Fitting a minibinder to SecB

A binder for this site has to pair with the exposed edge of a β-sheet and cover greasy side chains, while accommodating the charged groups scattered around them. The target is the preprotein translocase subunit SecB from Bacteroidota, and the binder is a 76-residue miniprotein. All structures and changes in binding described here come from computation, not from measurement.

Target sequence: MIAKKSDLILTKFSVINSHITFIPDLNDAEEIIPANYFDQYLVDLDFNVEYNDEHDMFRIVVSVRINDHNSKDENIPGYSIHVVGIAFFKFDEKTELNNEQKLQLLSTSGLSICITNLRAFIANHTTSFPWGPYSFYAIDVQDLLASKQNQTITE

Starting binder: MAKKFSKEEMERAKERLKKFYPDAEYEIDGNVVIMYLSEETYKKNPLGRPSKKLSEKINNGFVTLQFVKRKKKKKR

A model of the two together, with the target as the first chain:
């Protein structure tokens, strides 16, 4: 089955800020970790959607923090990660999507594209670290959107 | 610091955004265009409140979007 091309076009994805460090476990001389050790890492995601009227372009700025607490004492052994990426989007000129459908596609598919690119970046850049490549868990994008909506929007 | 948008730049962006939600109410707050949406429309595309820290990292001709549910009443 040949997959249909999306009307949402990613024109560029870049990591604009990255910080990845390894925190040794001083009590583990053999450096053997359980197969599921990384499952305890909570993935903290946030994002903004932005618009440029001159080019009629959208972009998503996305941040991921993993084992990167405000108090560094709360960080556990393994990886501590903070990455910020930026994705630029256009809609295909021949699209039949209406304007509401365009923004719905941007907020769902566009955000998923951002998350996938961050996961790949982190996996690639942890390959040479002591505990090998780390790929964070799959994200419930609908829950992430609902959580963004429920960030204290009060009268 | 980060480049501030002129009032004319923000108004132009706001006017271009009206094609997406022509019935929304619009407000400008610094680098943010705020769109007050009906409850039905808001539920379809809820982007919520933007992060100030993310907005301050990048400033190159893009305005930040915020979606807000219009007409809040104390109910349910």
């Amino acid at each position: 089955m040949i997959a249909k091309k999306s009307d949402l076009i990613l024109t560029k994805f870049s990591v604009i800020n990255s910080h990845i460090t390894f925190i040794p476990d001083l009590n583990d001389a053999e450096e053997i970790i359980p197969a599921n050790y990384f499952d305890q890492y909570l993935v903290d995601l946030d994002f903004n959607v932005e618009y440029n009227d001159e080019h009629d372009m959208f972009r998503i700025v996305v941040s991921v923090r993993i084992n990167d607490h405000n108090s560094k004492d709360e960080n556990i052994p393994g990886y501590s990660i903070h990455v910020v990426g930026i994705a630029f989007f256009k809609f295909d000129e021949k699209t039949e999507l209406n304007n509401e459908q365009k923004l719905q596609l941007l907020s769902t598919s566009g955000l998923s594209i951002c998350i996938t690119n961050l996961r790949a970046f982190i996996a690639n850049h942890t390959t040479s670290f002591p505990w090998g490549p780390y790929s964070f868990y799959a994200i419930d994008v609908q829950d992430l959107l609902a959580s963004k909506q429920n960030q204290t929007i009060t009268e | 610091m980060a480049k501030k948008f002129s009032k004319e730049e923000m108004e132009r962006a706001k006017e271009r955004l009206k094609k997406f939600y022509p019935d929304a109410e619009y407000e400008i707050d610094g680098n943010v265009v705020i769109m007050y949406l009906s409850e039905e429309t808001y539920k379809k595309n809820p982007l919520g409140r933007p992060s100030k820290k993310l907005s301050e990292k990048i400033n190159n001709g893009f305005v930040t979007l915020q979606f807000v549910k219009r007409k809040k009443k104390k109910k349910r």

At the start, binder V63 and L65 form backbone hydrogen bonds with target Y51 and V49. The binder's first helix lies across target Y51, D53 and F58. Each mutant is compared with the reference, meaning the best design so far, and every replacement is in the binder.

What does L17→F + Y21→F + F62→D do? L17 touches target Y51, Y21 touches target L103, and F62 lies among target E50, Y51, N52, M57, F58, R59 and F88. Computed binding goes down sharply, and no reliable pose emerges. A small, charged aspartate probably cannot stand in for a ring in that partly greasy pocket, although the other replacements may share the blame.

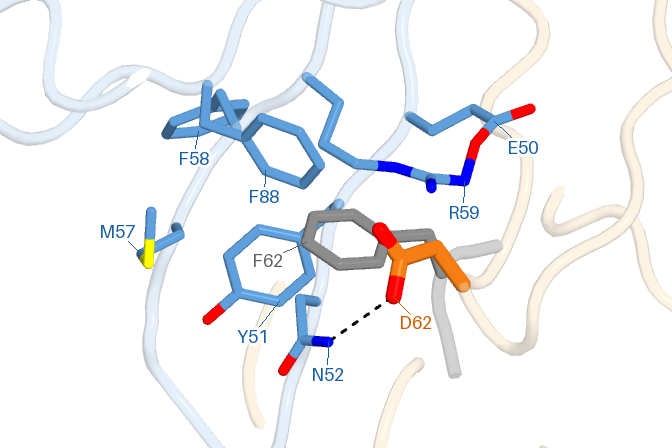
Binder F62→D among target E50, Y51, N52, M57, F58, R59 and F88, with the old side chain gray, the new one orange and target residues blue. Dashes in these pictures mark polar contacts in a single prediction; only those that persist from model to model count as bonds in the text.

How about K71→L, at a lysine with no lasting target contact? Predicted binding is essentially unchanged, so the starting design remains the reference. Leucine makes no lasting contact either, though binder K44 now touches target Q104.

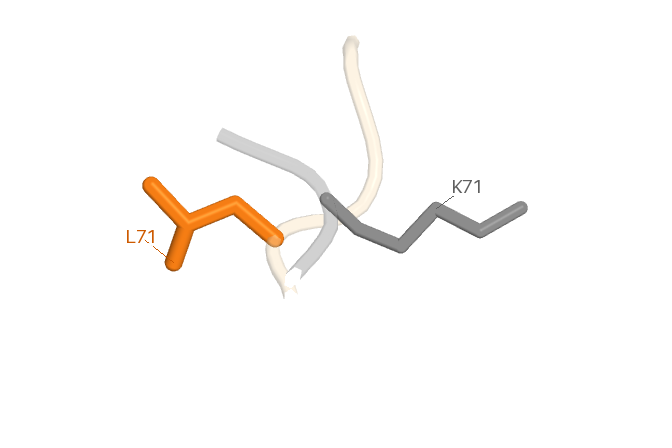
Binder K71→L, with no target residue near enough to draw.

What follows from F62→W + T64→N + F67→Y? F62 occupies the pocket just described, T64 grazes target N48, V49 and E50, and F67 grazes target L103. The modelled interaction gets stronger, and this mutant becomes the reference. W62 keeps the same neighbours, N64 remains peripheral, and Y67 settles against L103. Elsewhere, binder L17 reaches target F58. The larger indole may fill the pocket more fully, but the gain belongs to the replacements as a group.

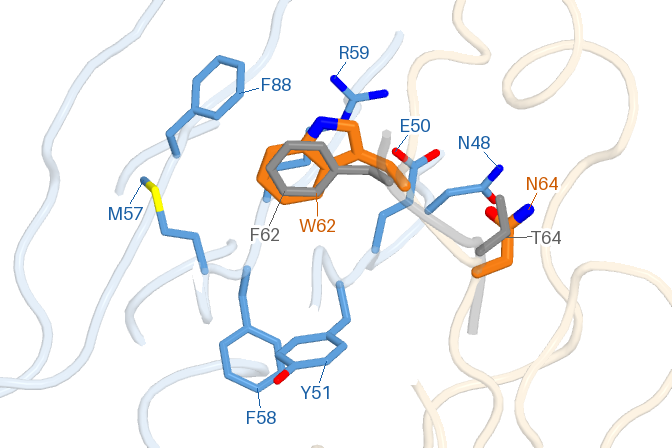
Binder F62→W and T64→N beside target N48, E50, Y51, M57, F58, R59 and F88.

Where does Y21→F + P46→M + L54→A lead? Y21 meets target N99, E100 and L103, P46 rests on target L145 and Q149, and L54 covers target D46, F47, N48 and S63. The predicted effect is strongly negative, with no dependable placement of the binder. Alanine would leave much of leucine's patch uncovered, and methionine would loosen a proline-stiffened loop. Either could matter, as could losing the tyrosine hydroxyl.

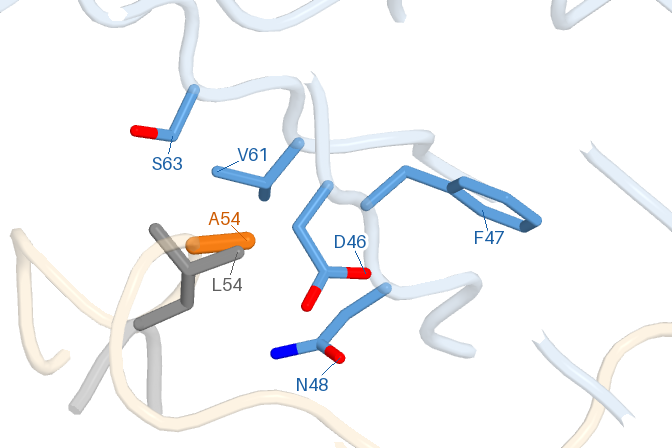
Binder L54→A with target D46, F47, N48, V61 and S63.

What would you expect of L37→Y + K57→R + G61→F? Neither L37 nor K57 holds a steady contact, while the backbone of G61 hydrogen-bonds to target N52. This mutant is far inferior by the score and has no convincing pose. Glycine allows backbone angles that other residues resist, so phenylalanine might distort the loop leading into W62. The replacement at 37 could also disturb the binder's own fold.

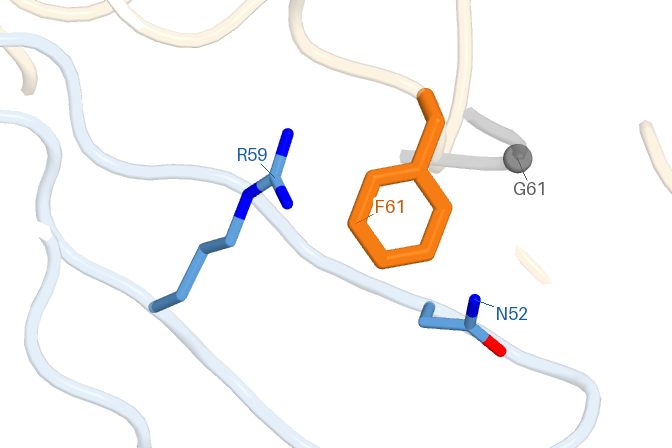
Binder G61→F laid onto the reference's pose, near target N52 and R59.

And R16→L + Y21→E + G61→H? R16 lies against target Y51 and D53 and forms a salt bridge with target D56. Y21 touches target N99, E100 and L103, and G61 bonds to target N52. The combination is expected to reduce affinity greatly, and its binding geometry is unresolved. Removing a positive charge near two aspartates and adding a negative one near E100 both look costly, and the glycine is lost again.

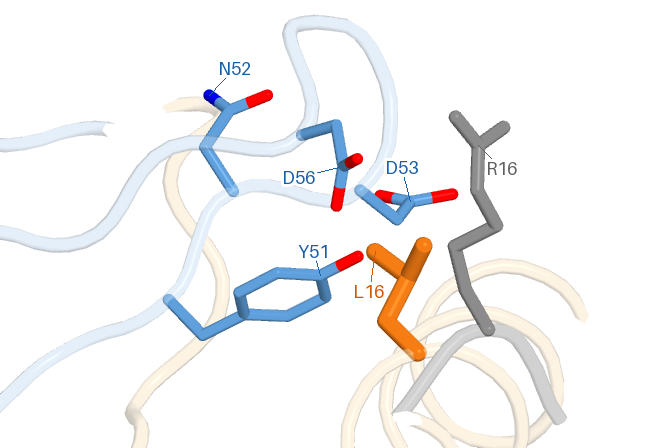
Binder R16→L laid onto the reference's pose, beside target Y51, N52, D53 and D56.

How does P46→H + G61→P + Y67→R fare? The old residues contact the target at L145 and Q149, at N52, and at L103, respectively. Computed binding goes down steeply, again without a trustworthy pose. Proline restricts the backbone and has no amide hydrogen to donate, while arginine brings charge to a greasy contact. Phenylalanine, histidine and proline at 61 have all accompanied large predicted losses, which suggests a need for glycine without isolating it.

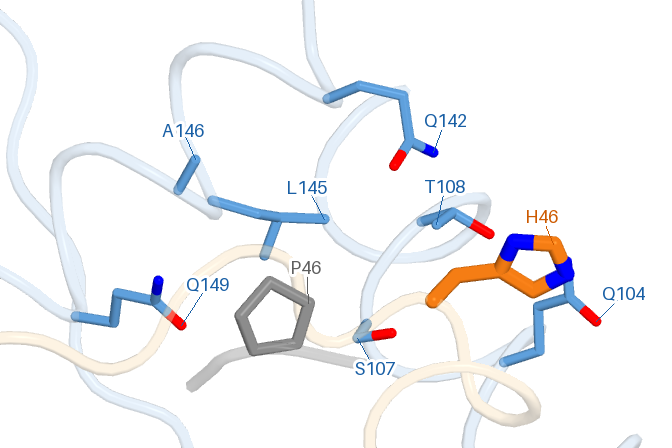
Binder P46→H laid onto the reference's pose, near target Q104, S107, T108, Q142, L145, A146 and Q149.

What comes of R16→K + L17→Y + P50→A? R16 engages target Y51, D53 and D56, L17 sits against target Y51 and F58, and P50 only brushes target N48 and K148. The modelled interaction gets much weaker, and no pose can be assigned with confidence. Lysine preserves the charge, so crowding by tyrosine or a slacker loop without proline seems the likelier cause.

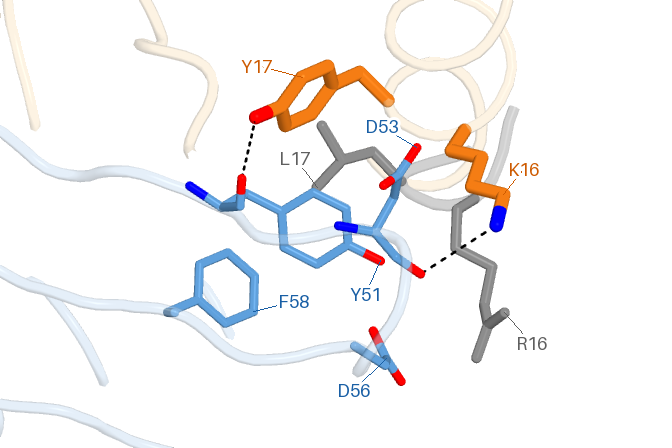
Binder R16→K and L17→Y with target Y51, D53, D56 and F58.

What is the effect of F20→I + L37→Q + K44→M? F20 nestles among target F58, F91, K102 and L103, L37 has no regular partner, and K44 forms a salt bridge with target E100. The predicted effect is large and negative. I20 contacts only target N99, M44 merely skims target E100 and Q104, and Q37 stays off the interface. Giving up both an aromatic cluster and a charge pair plausibly accounts for the loss.

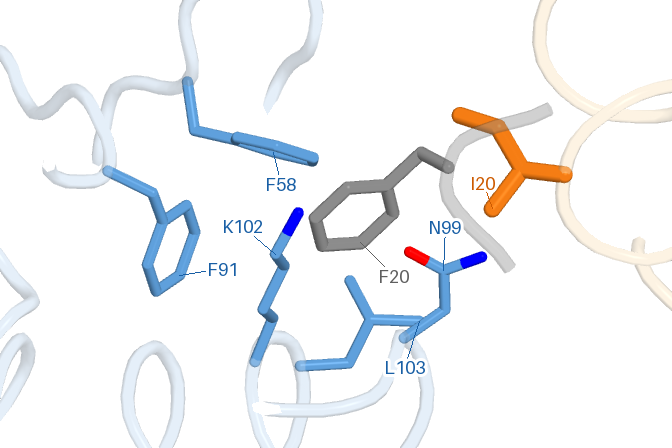
Binder F20→I with target F58, F91, N99, K102 and L103.

What happens with L17→I + D23→S + K52→I? Only L17 has steady partners, target Y51 and F58. The mutant is inferior by the score. I17 keeps Y51 but loses F58, and the other new residues make no lasting contact. Isoleucine is as large as leucine but branches nearer the backbone, so shape may matter here as much as greasiness.

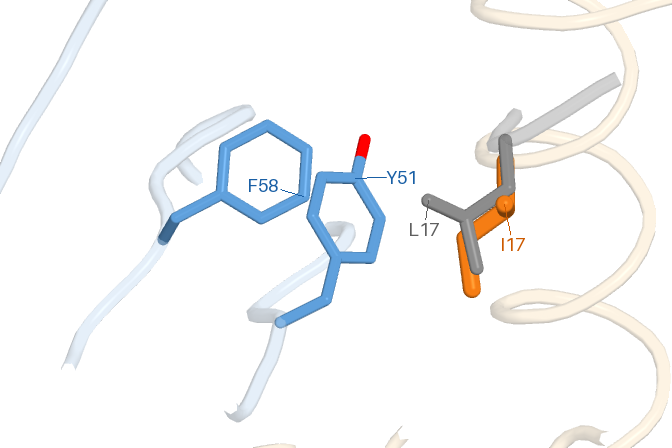
Binder L17→I beside target Y51 and F58.

Does E9→Q matter, given that E9 has no persistent target contact? It is expected to enhance affinity, and the mutant becomes the reference. Q9 lightly touches target D53, while binder I58 gains a contact with target V61 and binder N45 loses one with target L103. This replacement acts alone, and the likely explanation is that a neutral amide relieves repulsion between the old glutamate and D53.

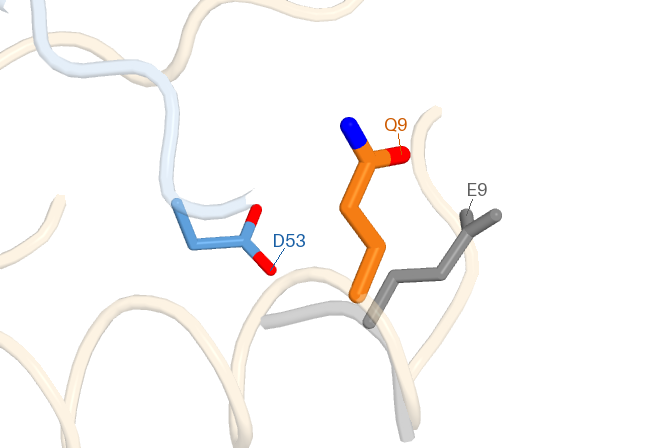
Binder E9→Q near target D53.

What about V33→I + K57→I + K71→L? V33 and K71 have no steady partners, and K57 just reaches target N17 and V84. Computed binding goes down a long way. I57 makes only faint contact with target I16 and V84, and the other replacements make none that lasts. Binder R16 and L17 both lose target Y51, and L17 also loses target F58. Extra bulk at 33 might shift the first helix from within the binder, but that is conjecture.

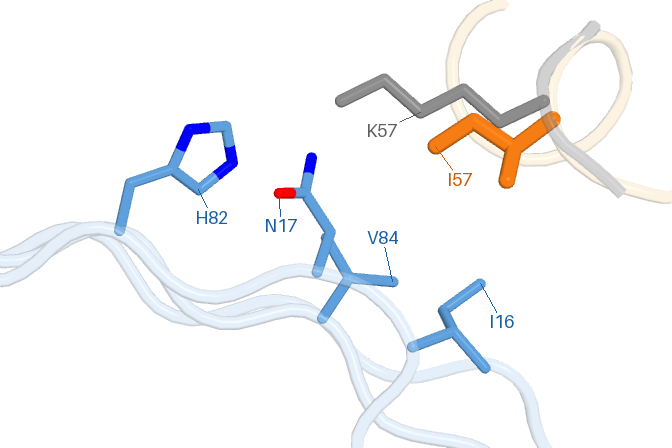
Binder K57→I with target I16, N17, H82 and V84.

What does K71→L do alone in the present reference, where the lysine still has no stable partner? This time the modelled interaction gets weaker. L71 stays off the target, and binder N45 loses its hydrogen bond to target S107. The contacts do not explain how that distant change arises, but a replacement that is neutral in one background evidently need not be in another.

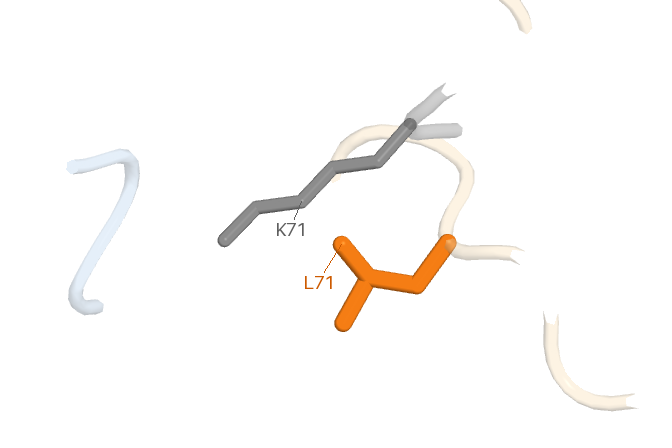
Binder K71→L, with no target residue within drawing range.

How would you judge R16→K + Y36→F + R49→G? R16 lies on target Y51 and D53, and Y36 has no steady contact. R49 touches target I153 and hydrogen-bonds through its backbone to target K148. The predicted effect is negative. K16 keeps its neighbours and adds a hydrogen bond to the D53 backbone, while F36 remains uninvolved. G49 keeps the K148 bond but loses I153, and binder Y42 loses its bond to target Q149. A more flexible loop with less surface to offer may be responsible.

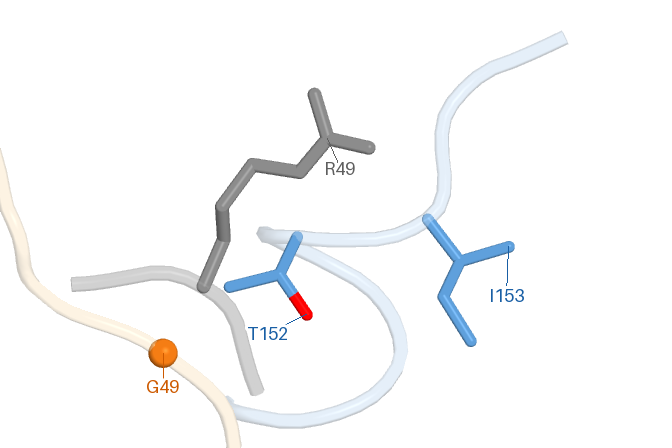
Binder R49→G beside target T152 and I153.

What results from R16→K + K57→I + N60→D? R16 rests on target Y51 and D53, K57 grazes target N17 and V84, and N60 has no steady partner. Computed binding goes up, making this the new reference. K16 again bonds to the D53 backbone, I57 sits against V84, and D60 forms a salt bridge with target R59, although binder G61 loses its bond to target N52. The new charge pair is an attractive explanation, since R16→K and K57→I each appeared in losing mutants, but no mutant tests it alone.

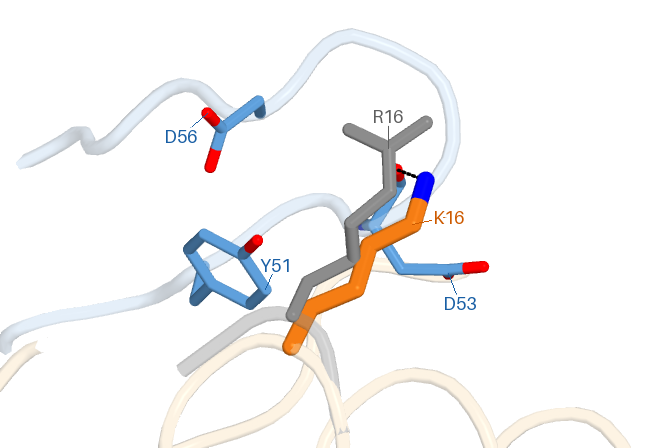
Binder R16→K with target Y51, D53 and D56.

What does Q66→K change, at a position without lasting target contact? It is expected to reduce affinity sharply, so the reference stands. K66 finds no steady partner either, and the contacts leave the loss unexplained.

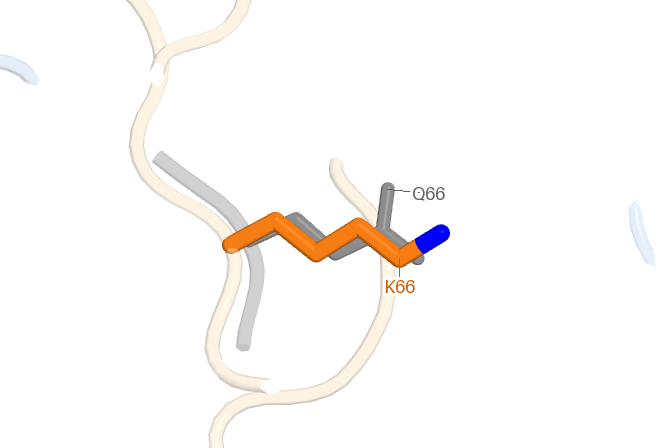
Binder Q66→K, with no target residue close enough to show.

The best design overall carries E9→Q + R16→K + K57→I + N60→D + F62→W + T64→N + F67→Y. It is far superior to the start by the score, and its interface is predicted with confidence.

Final binder: MAKKFSKEQMERAKEKLKKFYPDAEYEIDGNVVIMYLSEETYKKNPLGRPSKKLSEIINDGWVNLQYVKRKKKKKR

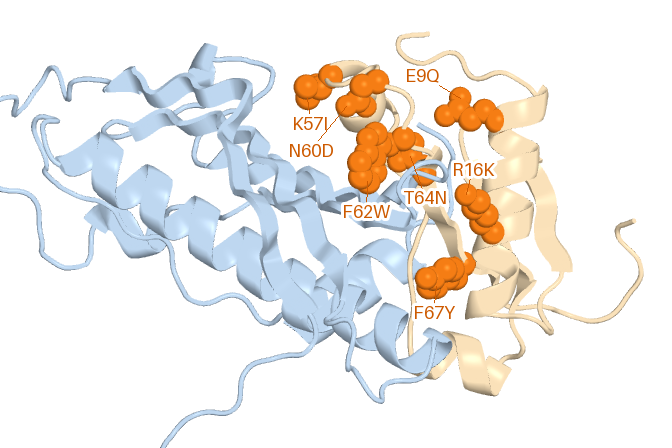
The final complex, with the target pale blue, the binder pale orange and side chains that differ from the start as orange spheres.

The predictions favor a binder that pairs its backbone at 63 and 65 with target Y51 and V49 and places a large aromatic residue at 62, near target M57, R59 and F88. They favor leucine at 17 and phenylalanine at 20 around target F58, tyrosine at 21 by target L103, and nonpolar side chains at 54, 57 and 58 across the sheet. Near the acidic target D53, the preference is for a neutral residue at 9 and a positive one at 16, while aspartate at 60 complements target R59.

The predictions also argue for keeping G61, P46 and Q66, and against putting charge at 62 or shrinking F20 and L54. Apart from Q66, those warnings rest on combined replacements. Positions off the interface call for care too, since changing them can lower predicted binding with no direct contact to show why.